Side-chain edits in a nanobody against a Pseudomonadota toxin

The target is a toxin from Pseudomonadota, or possibly one domain of it: MSYKLTRKAEDDIIDIYLQGHTLFGENQAERYHRGMEEAFRFLSDEPRAARERTEINPPVRVHPYGSHIIIYMIDPADDILILRVRHSREDWHNSPL

The starting binder is a nanobody (VHH): QLQLVESGGGLVQPGGSLRLSCEASGFTVSTNYMGWYRQAPGKQRELVAFISASGGTGYADSVKGRFTISRDNAKNTVYLQMNSLRPEDTAIYYCAKLEMRPVFAFLKLGFYWGKGTPVTVSS

Modelled complex:
């Protein structure tokens, strides 16, 4: 099982790391990033751990991690595609992508 | 071969200015996250500023309003304009390229570092 990141998701992850570094220092940023990687791996092993949110347009799956939410979908090969990693306080319901 | 070459460091009085340059080869700065880090003697390396592929920027609180990161895509170069320098800004300044690296079944954040350019702010 594997996962892929969109370019926007990669940028989100790098932004989260850099912001975390400026606010809390390198050690905290590294720990948060490692936990996020573990969450991605968990989702690649359990793609249907979160239900598809059909009330959101477009429909996506959402998994919380720390202060963020991981927005993903399942591709036809049953691998996951990480679409975005958004702060949980953002207006992601109305603009998930 | 990927390379980052910093320049522009030196000795400057408090309140002065310096412009650091980071010339990249082996990749394109305009499509990558680039950052400036610094390390003072006896301290951990810390993030100073970054510029995203889309051109968005961010700064450490200690340098906000004094430092500006920018890039020149034609010269494949990233700059750090440092104004109102203080003795606390004394450090070796490093240019960095940030990327997501594939490692087997997952992606990890990776860094590519330059050799550094020393900056001393002293009266």
């Amino acid at each position: 099982m594997s996962y892929k990141l969109t370019r926007k998701a990669e940028d989100d992850i790098i932004d989260i790391y850099l912001q975390g570094h400026t606010l809390f220092g390198e050690n905290q940023a590294e720990r948060y990033h490692r936990g996020m990687e573990e969450a991605f791996r968990f989702l690649s092993d359990e793609p249907r751990a979160a239900r598809e949110r059909t009330e959101i347009n477009p429909p996506v799956r959402v998994h919380p991690y720390g202060s963020h939410i991981i927005i993903y979908m399942i591709d036809p090969a049953d691998d996951i595609l990480i679409l975005r990693v958004r702060h949980s306080r953002e207006d992601w319901h109305n603009s998930p992508l | 071969q990927l390379q980052l070459v910093e320049s522009g460091g030196g000795l400057v009085q408090p309140g002065g200015s310096l412009r650091l340059s980071c010339e990249a080869s082996g990749f394109t700065v305009s499509t990558n996250y680039m950052g400036w880090y610094r390390q003072a003697p006896g301290k951990q390396r810390e993030l100073v500023a970054f510029i995203s592929a889309s051109g968005g920027t961010g700064y450490a609180d200690s340098v906000k309003g004094r430092f500006t990161i920018s890039r020149d895509n034609a010269k494949n170069t990233v700059y750090l304009q440092m104004n109102s320098l203080r003795p606390e800004d004394t450090a070796i300044y490093y240019c960095a390229k940030l990327e997501m690296r594939p490692v087997f079944a997952f992606l990890k954040l990776g860094f590519y570092w330059g050799k550094g350019t020393p900056v001393t702010v002293s009266s």

Residues are numbered sequentially along each chain, without an antibody numbering scheme. Every structure and binding outcome here comes from computational prediction, and none is measured.

The site is mostly helical. In the starting model, binder Tyr33, Leu47, Phe50, Leu98 and Met100 lie along the target's helical stretch from Arg7 to Thr22, which presents Ile14 and Leu18 beside the acidic Asp11 and Asp15. The binder's CDR3 loop also reaches target Tyr3 and Leu5 on a strand, and the helical target residues His33, Glu37 and Arg41. Each step edits the best design so far, called the parent, and is compared with it.

1. What happens when M100A cuts a CDR3 methionine back to a methyl group? Prediction: the edit is neutral. Met100 rests against target Glu10, Ile13 and Ile14, whereas alanine touches Ile13 and hydrogen-bonds to Glu10 through its backbone. Contacts change along the loop: binder Pro102 picks up target Tyr3 and Leu5, while binder Phe106 and Leu107 give them up. This rearrangement may offset the missing side chain. The starting design remains the parent.

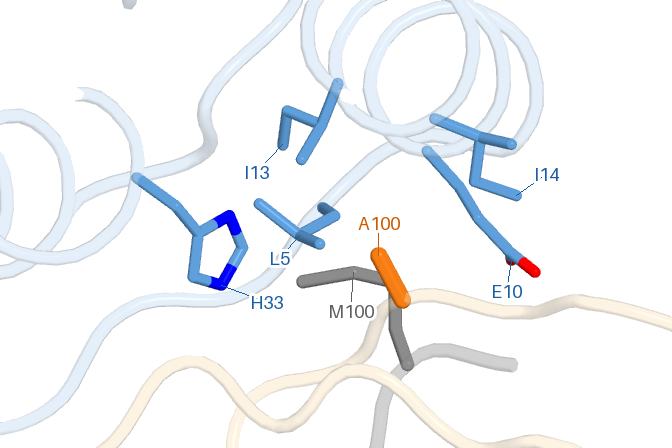
M100A is shown with target Leu5, Glu10, Ile13, Ile14 and His33, with the old side chain gray, the new one orange and target residues blue. In every panel, a dashed line is a polar contact in that particular model; a bond that most other predictions lack is treated as absent in the text.

2. How does Y33I fare, exchanging a CDR1 tyrosine for a branched aliphatic residue? Prediction: it outperforms the parent in silico. Tyrosine lies across target Asp11, Ile14, Asp15 and Leu18 and hydrogen-bonds to Asp15. Isoleucine keeps only Asp11 and Ile14. Elsewhere, binder Leu109 gains target Ile14, although other contacts lapse, including the bond from binder Leu47's backbone to target His21. A better nonpolar fit around target Ile14 may outweigh these losses. Y33I is carried forward.

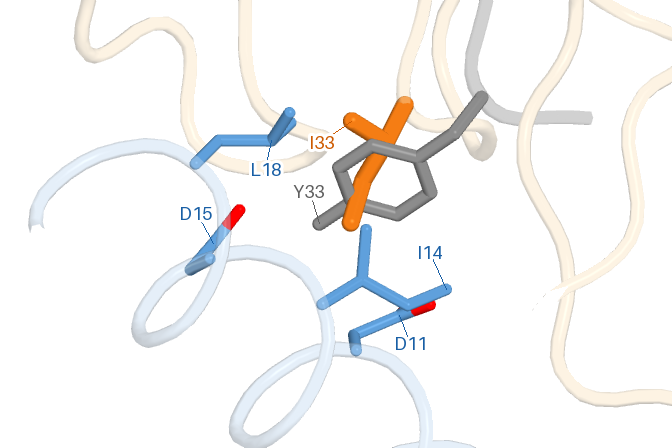
Y33I is shown beside target Asp11, Ile14, Asp15 and Leu18.

3. What does S52R do, placing a positive charge in CDR2? Prediction: it is deleterious. Serine only grazes target Asp15, while arginine leans against it and forms a salt bridge. That attractive contact does not explain the result. Perhaps the cost of desolvating and confining a long charged side chain exceeds what the pairing returns. Ser52 stays.

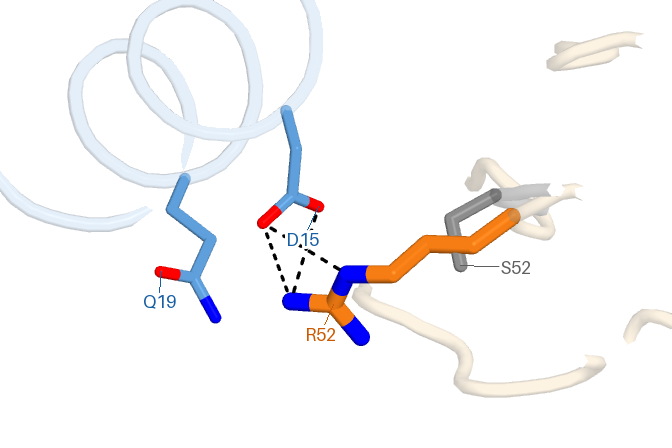
S52R is shown with target Asp15 and Gln19.

4. And an uncharged aromatic residue at the same place, S52Y? Prediction: the variant underperforms by a wide margin. In place of serine's glancing contact with target Asp15, there is no reliable modelled arrangement to inspect. Since arginine and tyrosine are both large, the simplest inference is that this position has little room. The parent is unchanged.

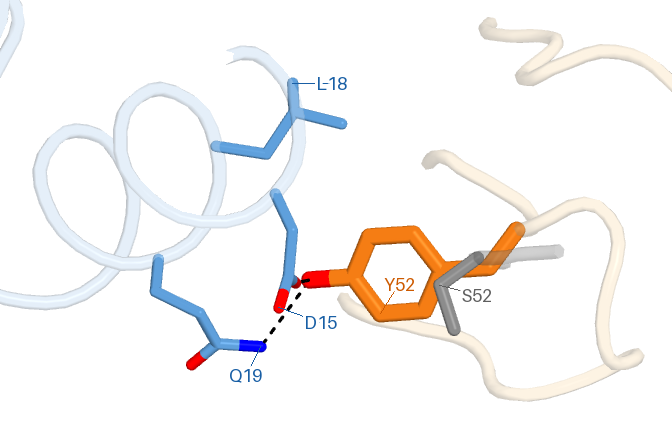
S52Y is shown near target Asp15, Leu18 and Gln19.

5. What follows when F50I replaces a CDR2 ring with a branched chain? Prediction: the edit is strongly deleterious. Phe50 spreads over target Leu18, Gln19 and Thr22, but with isoleucine the binder cannot be placed with confidence. Both residues are hydrophobic, so the ring's breadth or flatness probably matters on this part of the helix. Phe50 is retained.

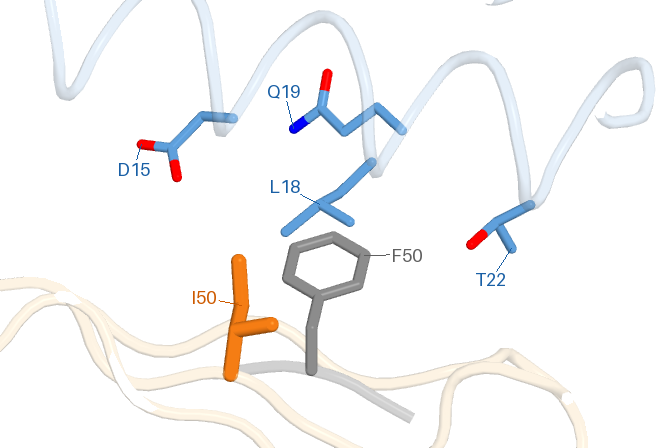
F50I is shown with target Asp15, Leu18, Gln19 and Thr22.

6. How does CDR3 respond to L109M? Prediction: this variant underperforms the parent. Leucine and methionine both lie against target Ile14 and Tyr17, so their partners offer no explanation. Methionine is more flexible and may pay more to settle into the same space. The parent keeps Leu109.

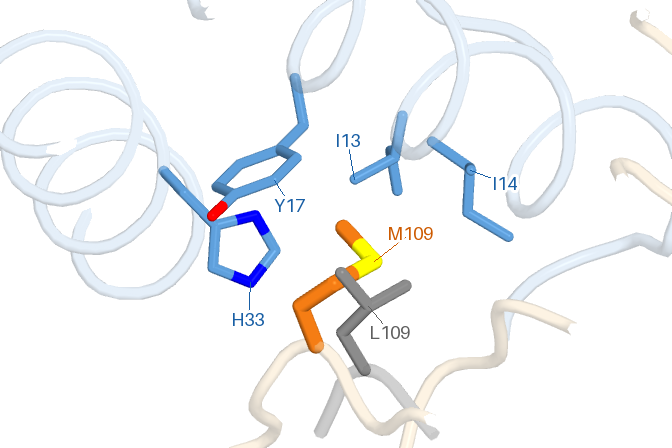
L109M is shown among target Ile13, Ile14, Tyr17 and His33.

7. What about proline in CDR2, F50P? Prediction: it is deleterious. Proline still meets target Leu18 but loses phenylalanine's reach to Gln19 and Thr22, which again suggests that broad coverage is useful. The contacts do not tell us why proline costs less than isoleucine. The edit is set aside.

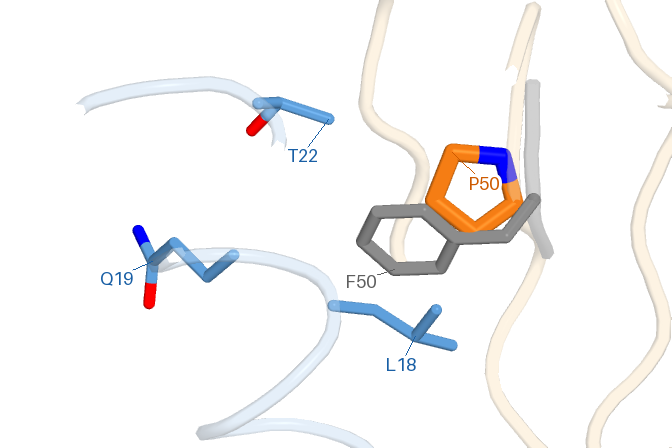
F50P is shown beside target Leu18, Gln19 and Thr22.

8. What comes of G58H, which gives a CDR2 glycine a side chain? Prediction: it underperforms severely in silico. Gly58 has no consistent partner on the target, and the histidine variant yields no trustworthy pose. The added ring may crowd the interface, or the binder may need glycine's backbone freedom here. Either way, a residue without contacts is not necessarily free to change. Gly58 remains.

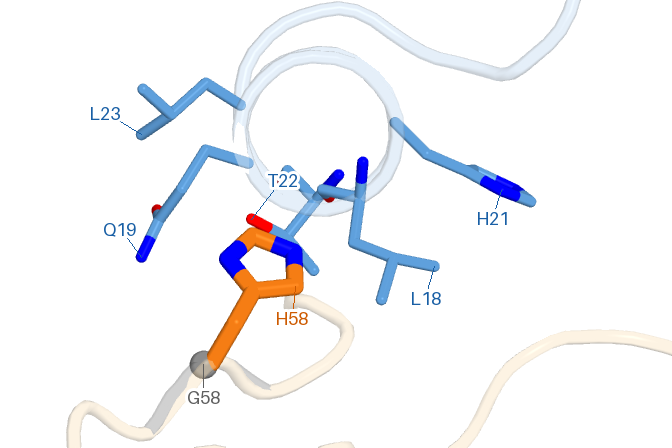
G58H is shown with the variant laid onto the parent's pose, near target Leu18, Gln19, His21, Thr22 and Leu23.

9. What is the effect of removing one carbon with I33V? Prediction: variant and parent are about level. Isoleucine touches target Asp11 and Ile14, and valine touches only Ile14. This suggests that a compact nonpolar contact with Ile14 is the useful part, and that the contact with Asp11 is dispensable. With no clear advantage for valine, Ile33 stays.

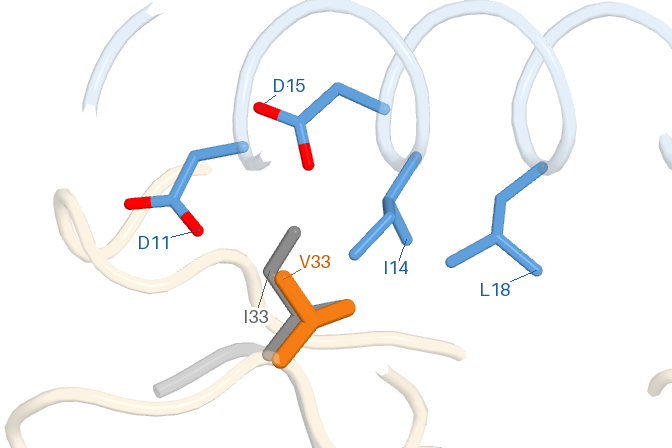
I33V is shown with target Asp11, Ile14, Asp15 and Leu18.

10. How does leucine compare with phenylalanine in F50L? Prediction: the exchange is highly deleterious. The parent's ring covers target Leu18, Gln19 and Thr22, while the leucine variant has no dependable placement on the toxin. Isoleucine, proline and leucine all fall short here, which suggests that nonpolar character alone cannot replace the aromatic surface. Phe50 is kept.

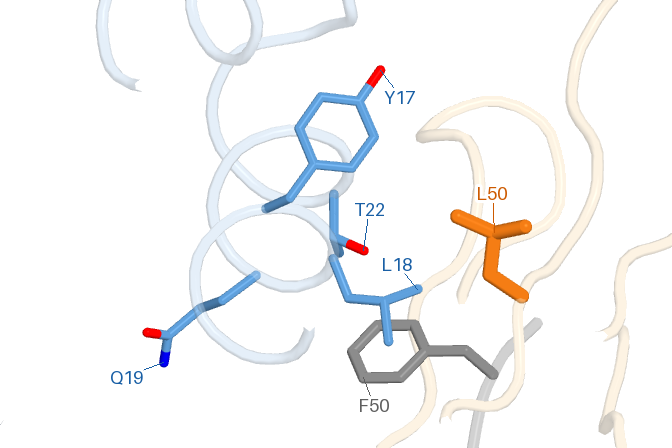
F50L is shown near target Tyr17, Leu18, Gln19 and Thr22.

11. What happens when L107W puts an indole ring into CDR3? Prediction: it outperforms the parent by a large margin. In this parent, Leu107 sits against target Leu5 and Phe40, and its backbone hydrogen-bonds to target Glu37. Tryptophan instead lies against target Tyr3 and Leu5, bonds to Tyr3 through its own backbone, and also hydrogen-bonds to Tyr3's backbone. Binder Met100 gains target Leu5, and binder Phe106 gains target Tyr3. An indole combines a broad surface with a hydrogen-bond donor, which plausibly suits a strand offering both side chains and backbone groups. L107W joins Y33I in the parent.

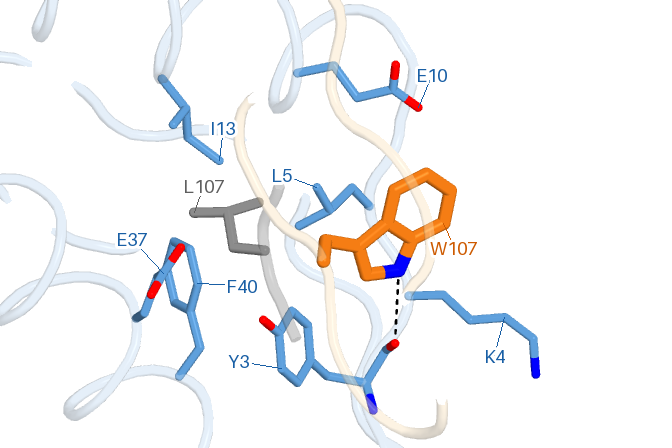
L107W is shown with target residues including Tyr3, Leu5, Glu37 and Phe40.

12. What does an acid do at that position, in W107E? Prediction: it is strongly deleterious. Glutamate keeps none of tryptophan's hold on target Tyr3 and Leu5 and finds no lasting partner. The binder shifts, forming some new contacts, while its Thr31 and Asn32 lose their hydrogen bonds to target Arg7. A carboxylate favors water over a nonpolar patch, and the loss of this anchor appears to be felt as far away as CDR1. Trp107 stays.

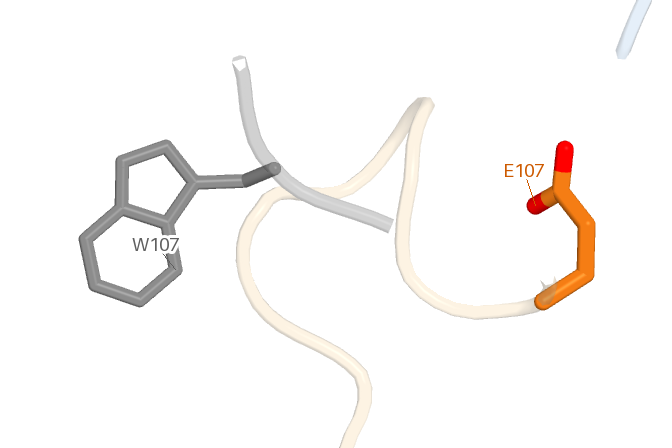
W107E is shown with the parent laid onto the variant's pose and no target residue close enough to draw.

13. What does M100A do in a parent that now carries Ile33 and Trp107? Prediction: here it underperforms heavily. Met100 now nestles among target Leu5, Glu10, Ile13, Ile14 and His33, and alanine keeps only Glu10. Binder Trp107 gains target Ile13 and His33 but loses its bond to the backbone of target Tyr3, as though drawn toward the vacated space. The same edit is neutral in step 1, so the predicted value of a side chain depends on the design around it. Met100 is retained.

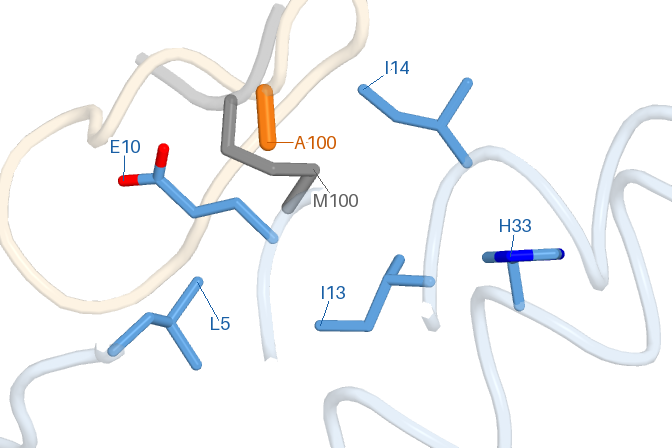
M100A is shown among target Leu5, Glu10, Ile13, Ile14 and His33.

14. How does F106V fare, shrinking the residue just before the tryptophan? Prediction: it is beneficial. Phenylalanine touches target Tyr3, whereas valine rests against target Glu37 and Arg41, whose side chains offer nonpolar stems beneath their charged tips. With binder Trp107 already covering Tyr3, a compact residue may serve better on these helical neighbors. F106V is carried forward.

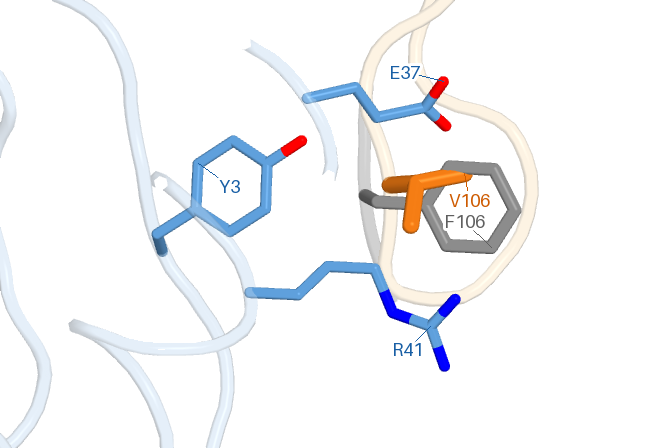
F106V is shown with target Tyr3, Glu37 and Arg41.

15. With Val106 in place, what follows from restoring leucine by W107L? Prediction: the variant falls far below the parent in silico. Leucine still touches target Tyr3 and Leu5, but the hydrogen bonds to Tyr3 give way to a backbone bond to target Glu37. Neighboring packing also lapses: binder Met100 with target Leu5, binder Val106 with target Arg41, and binder Lys108 with target Glu37. Tryptophan therefore seems to organize the loop as well as cover the strand. The parent keeps it.

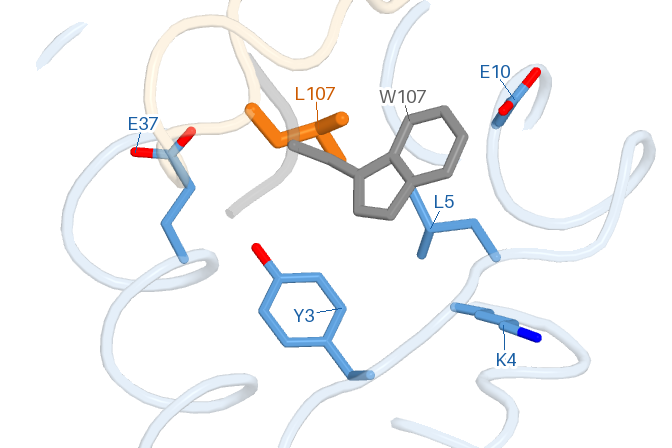
W107L is shown beside target Tyr3, Lys4, Leu5, Glu10 and Glu37.

16. What comes of P102R, trading a rigid CDR3 residue for a long, charged one? Prediction: the effect is neutral. Proline has no persistent target contact in this parent, and arginine adds a hydrogen bond to target Ser2. A bond so near the chain's end is probably exposed and mobile, and may offer little over bonding to water. Pro102 remains.

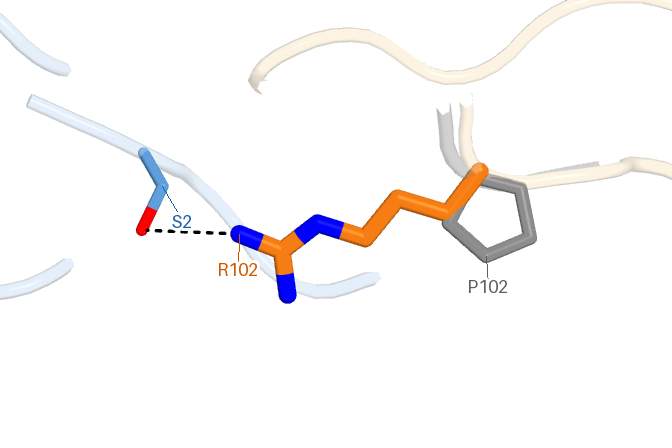
P102R is shown with target Ser2.

17. What happens when L109D replaces leucine with an acid of similar shape? Prediction: the edit is severely deleterious. Leucine lies against target Ile14 and Tyr17, but aspartate holds no stable contact. The binder moves, bringing its Met100 onto target Tyr17 and Leu18 and its Arg101 near the like charge of target Arg7, while the CDR1 hydrogen bonds to Arg7 disappear. The likely cause is the cost of burying a charge against a nonpolar surface. Leu109 stays.

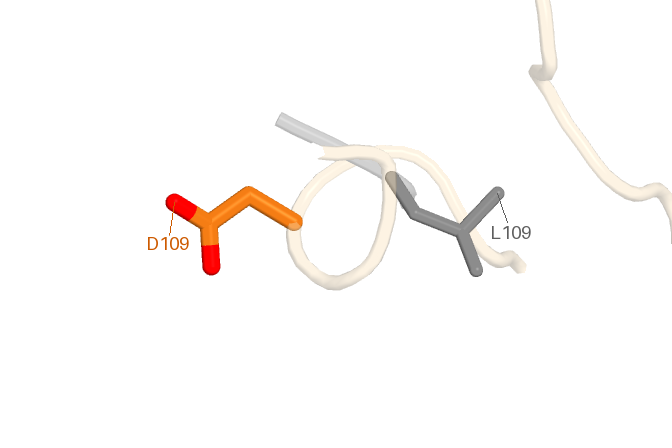
L109D is shown with the parent laid onto the variant's pose and no target residue within drawing distance.

The best design overall is the one from step 14, which carries Y33I, F106V and L107W. It far outperforms the start in silico, and its interface is predicted with confidence.

Its sequence is: QLQLVESGGGLVQPGGSLRLSCEASGFTVSTNIMGWYRQAPGKQRELVAFISASGGTGYADSVKGRFTISRDNAKNTVYLQMNSLRPEDTAIYYCAKLEMRPVFAVWKLGFYWGKGTPVTVSS

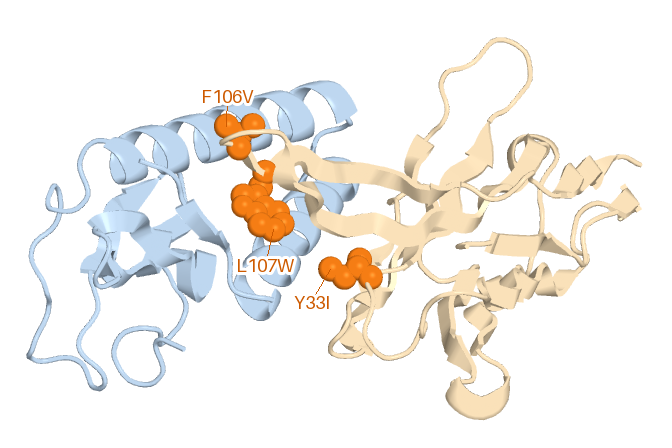
The whole final complex is shown with the target pale blue, the binder pale orange and the side chains that differ from the start as orange spheres.

What, then, does this target want from a binder? On the strand, the predictions favor tryptophan at binder position 107, covering target Tyr3 and Leu5 and hydrogen-bonding to Tyr3. Alongside that tryptophan they favor the long Met100, which spans from target Leu5 to the helical Ile13, Ile14 and His33, and a compact Val106 against target Glu37 and Arg41.

Along the main helical stretch, they favor nonpolar residues of particular shapes: isoleucine or valine at binder position 33 against target Ile14, leucine at 109 against target Ile14 and Tyr17, and phenylalanine at 50 across target Leu18, Gln19 and Thr22. The final model also has binder Thr31 and Asn32 bonding to target Arg7, binder Leu47 and Leu98 touching target Leu18, and binder Lys108 pairing with target Glu37, though no step tests those positions.

The predictions disfavor acids at binder positions 107 and 109, bulky replacements for Ser52 or Gly58, loss of the aromatic ring at 50 or 107, and shortening Met100 once Ile33 and Trp107 are present. At this site, they tend to reward a well-fitted nonpolar surface more than an added salt bridge or a peripheral hydrogen bond.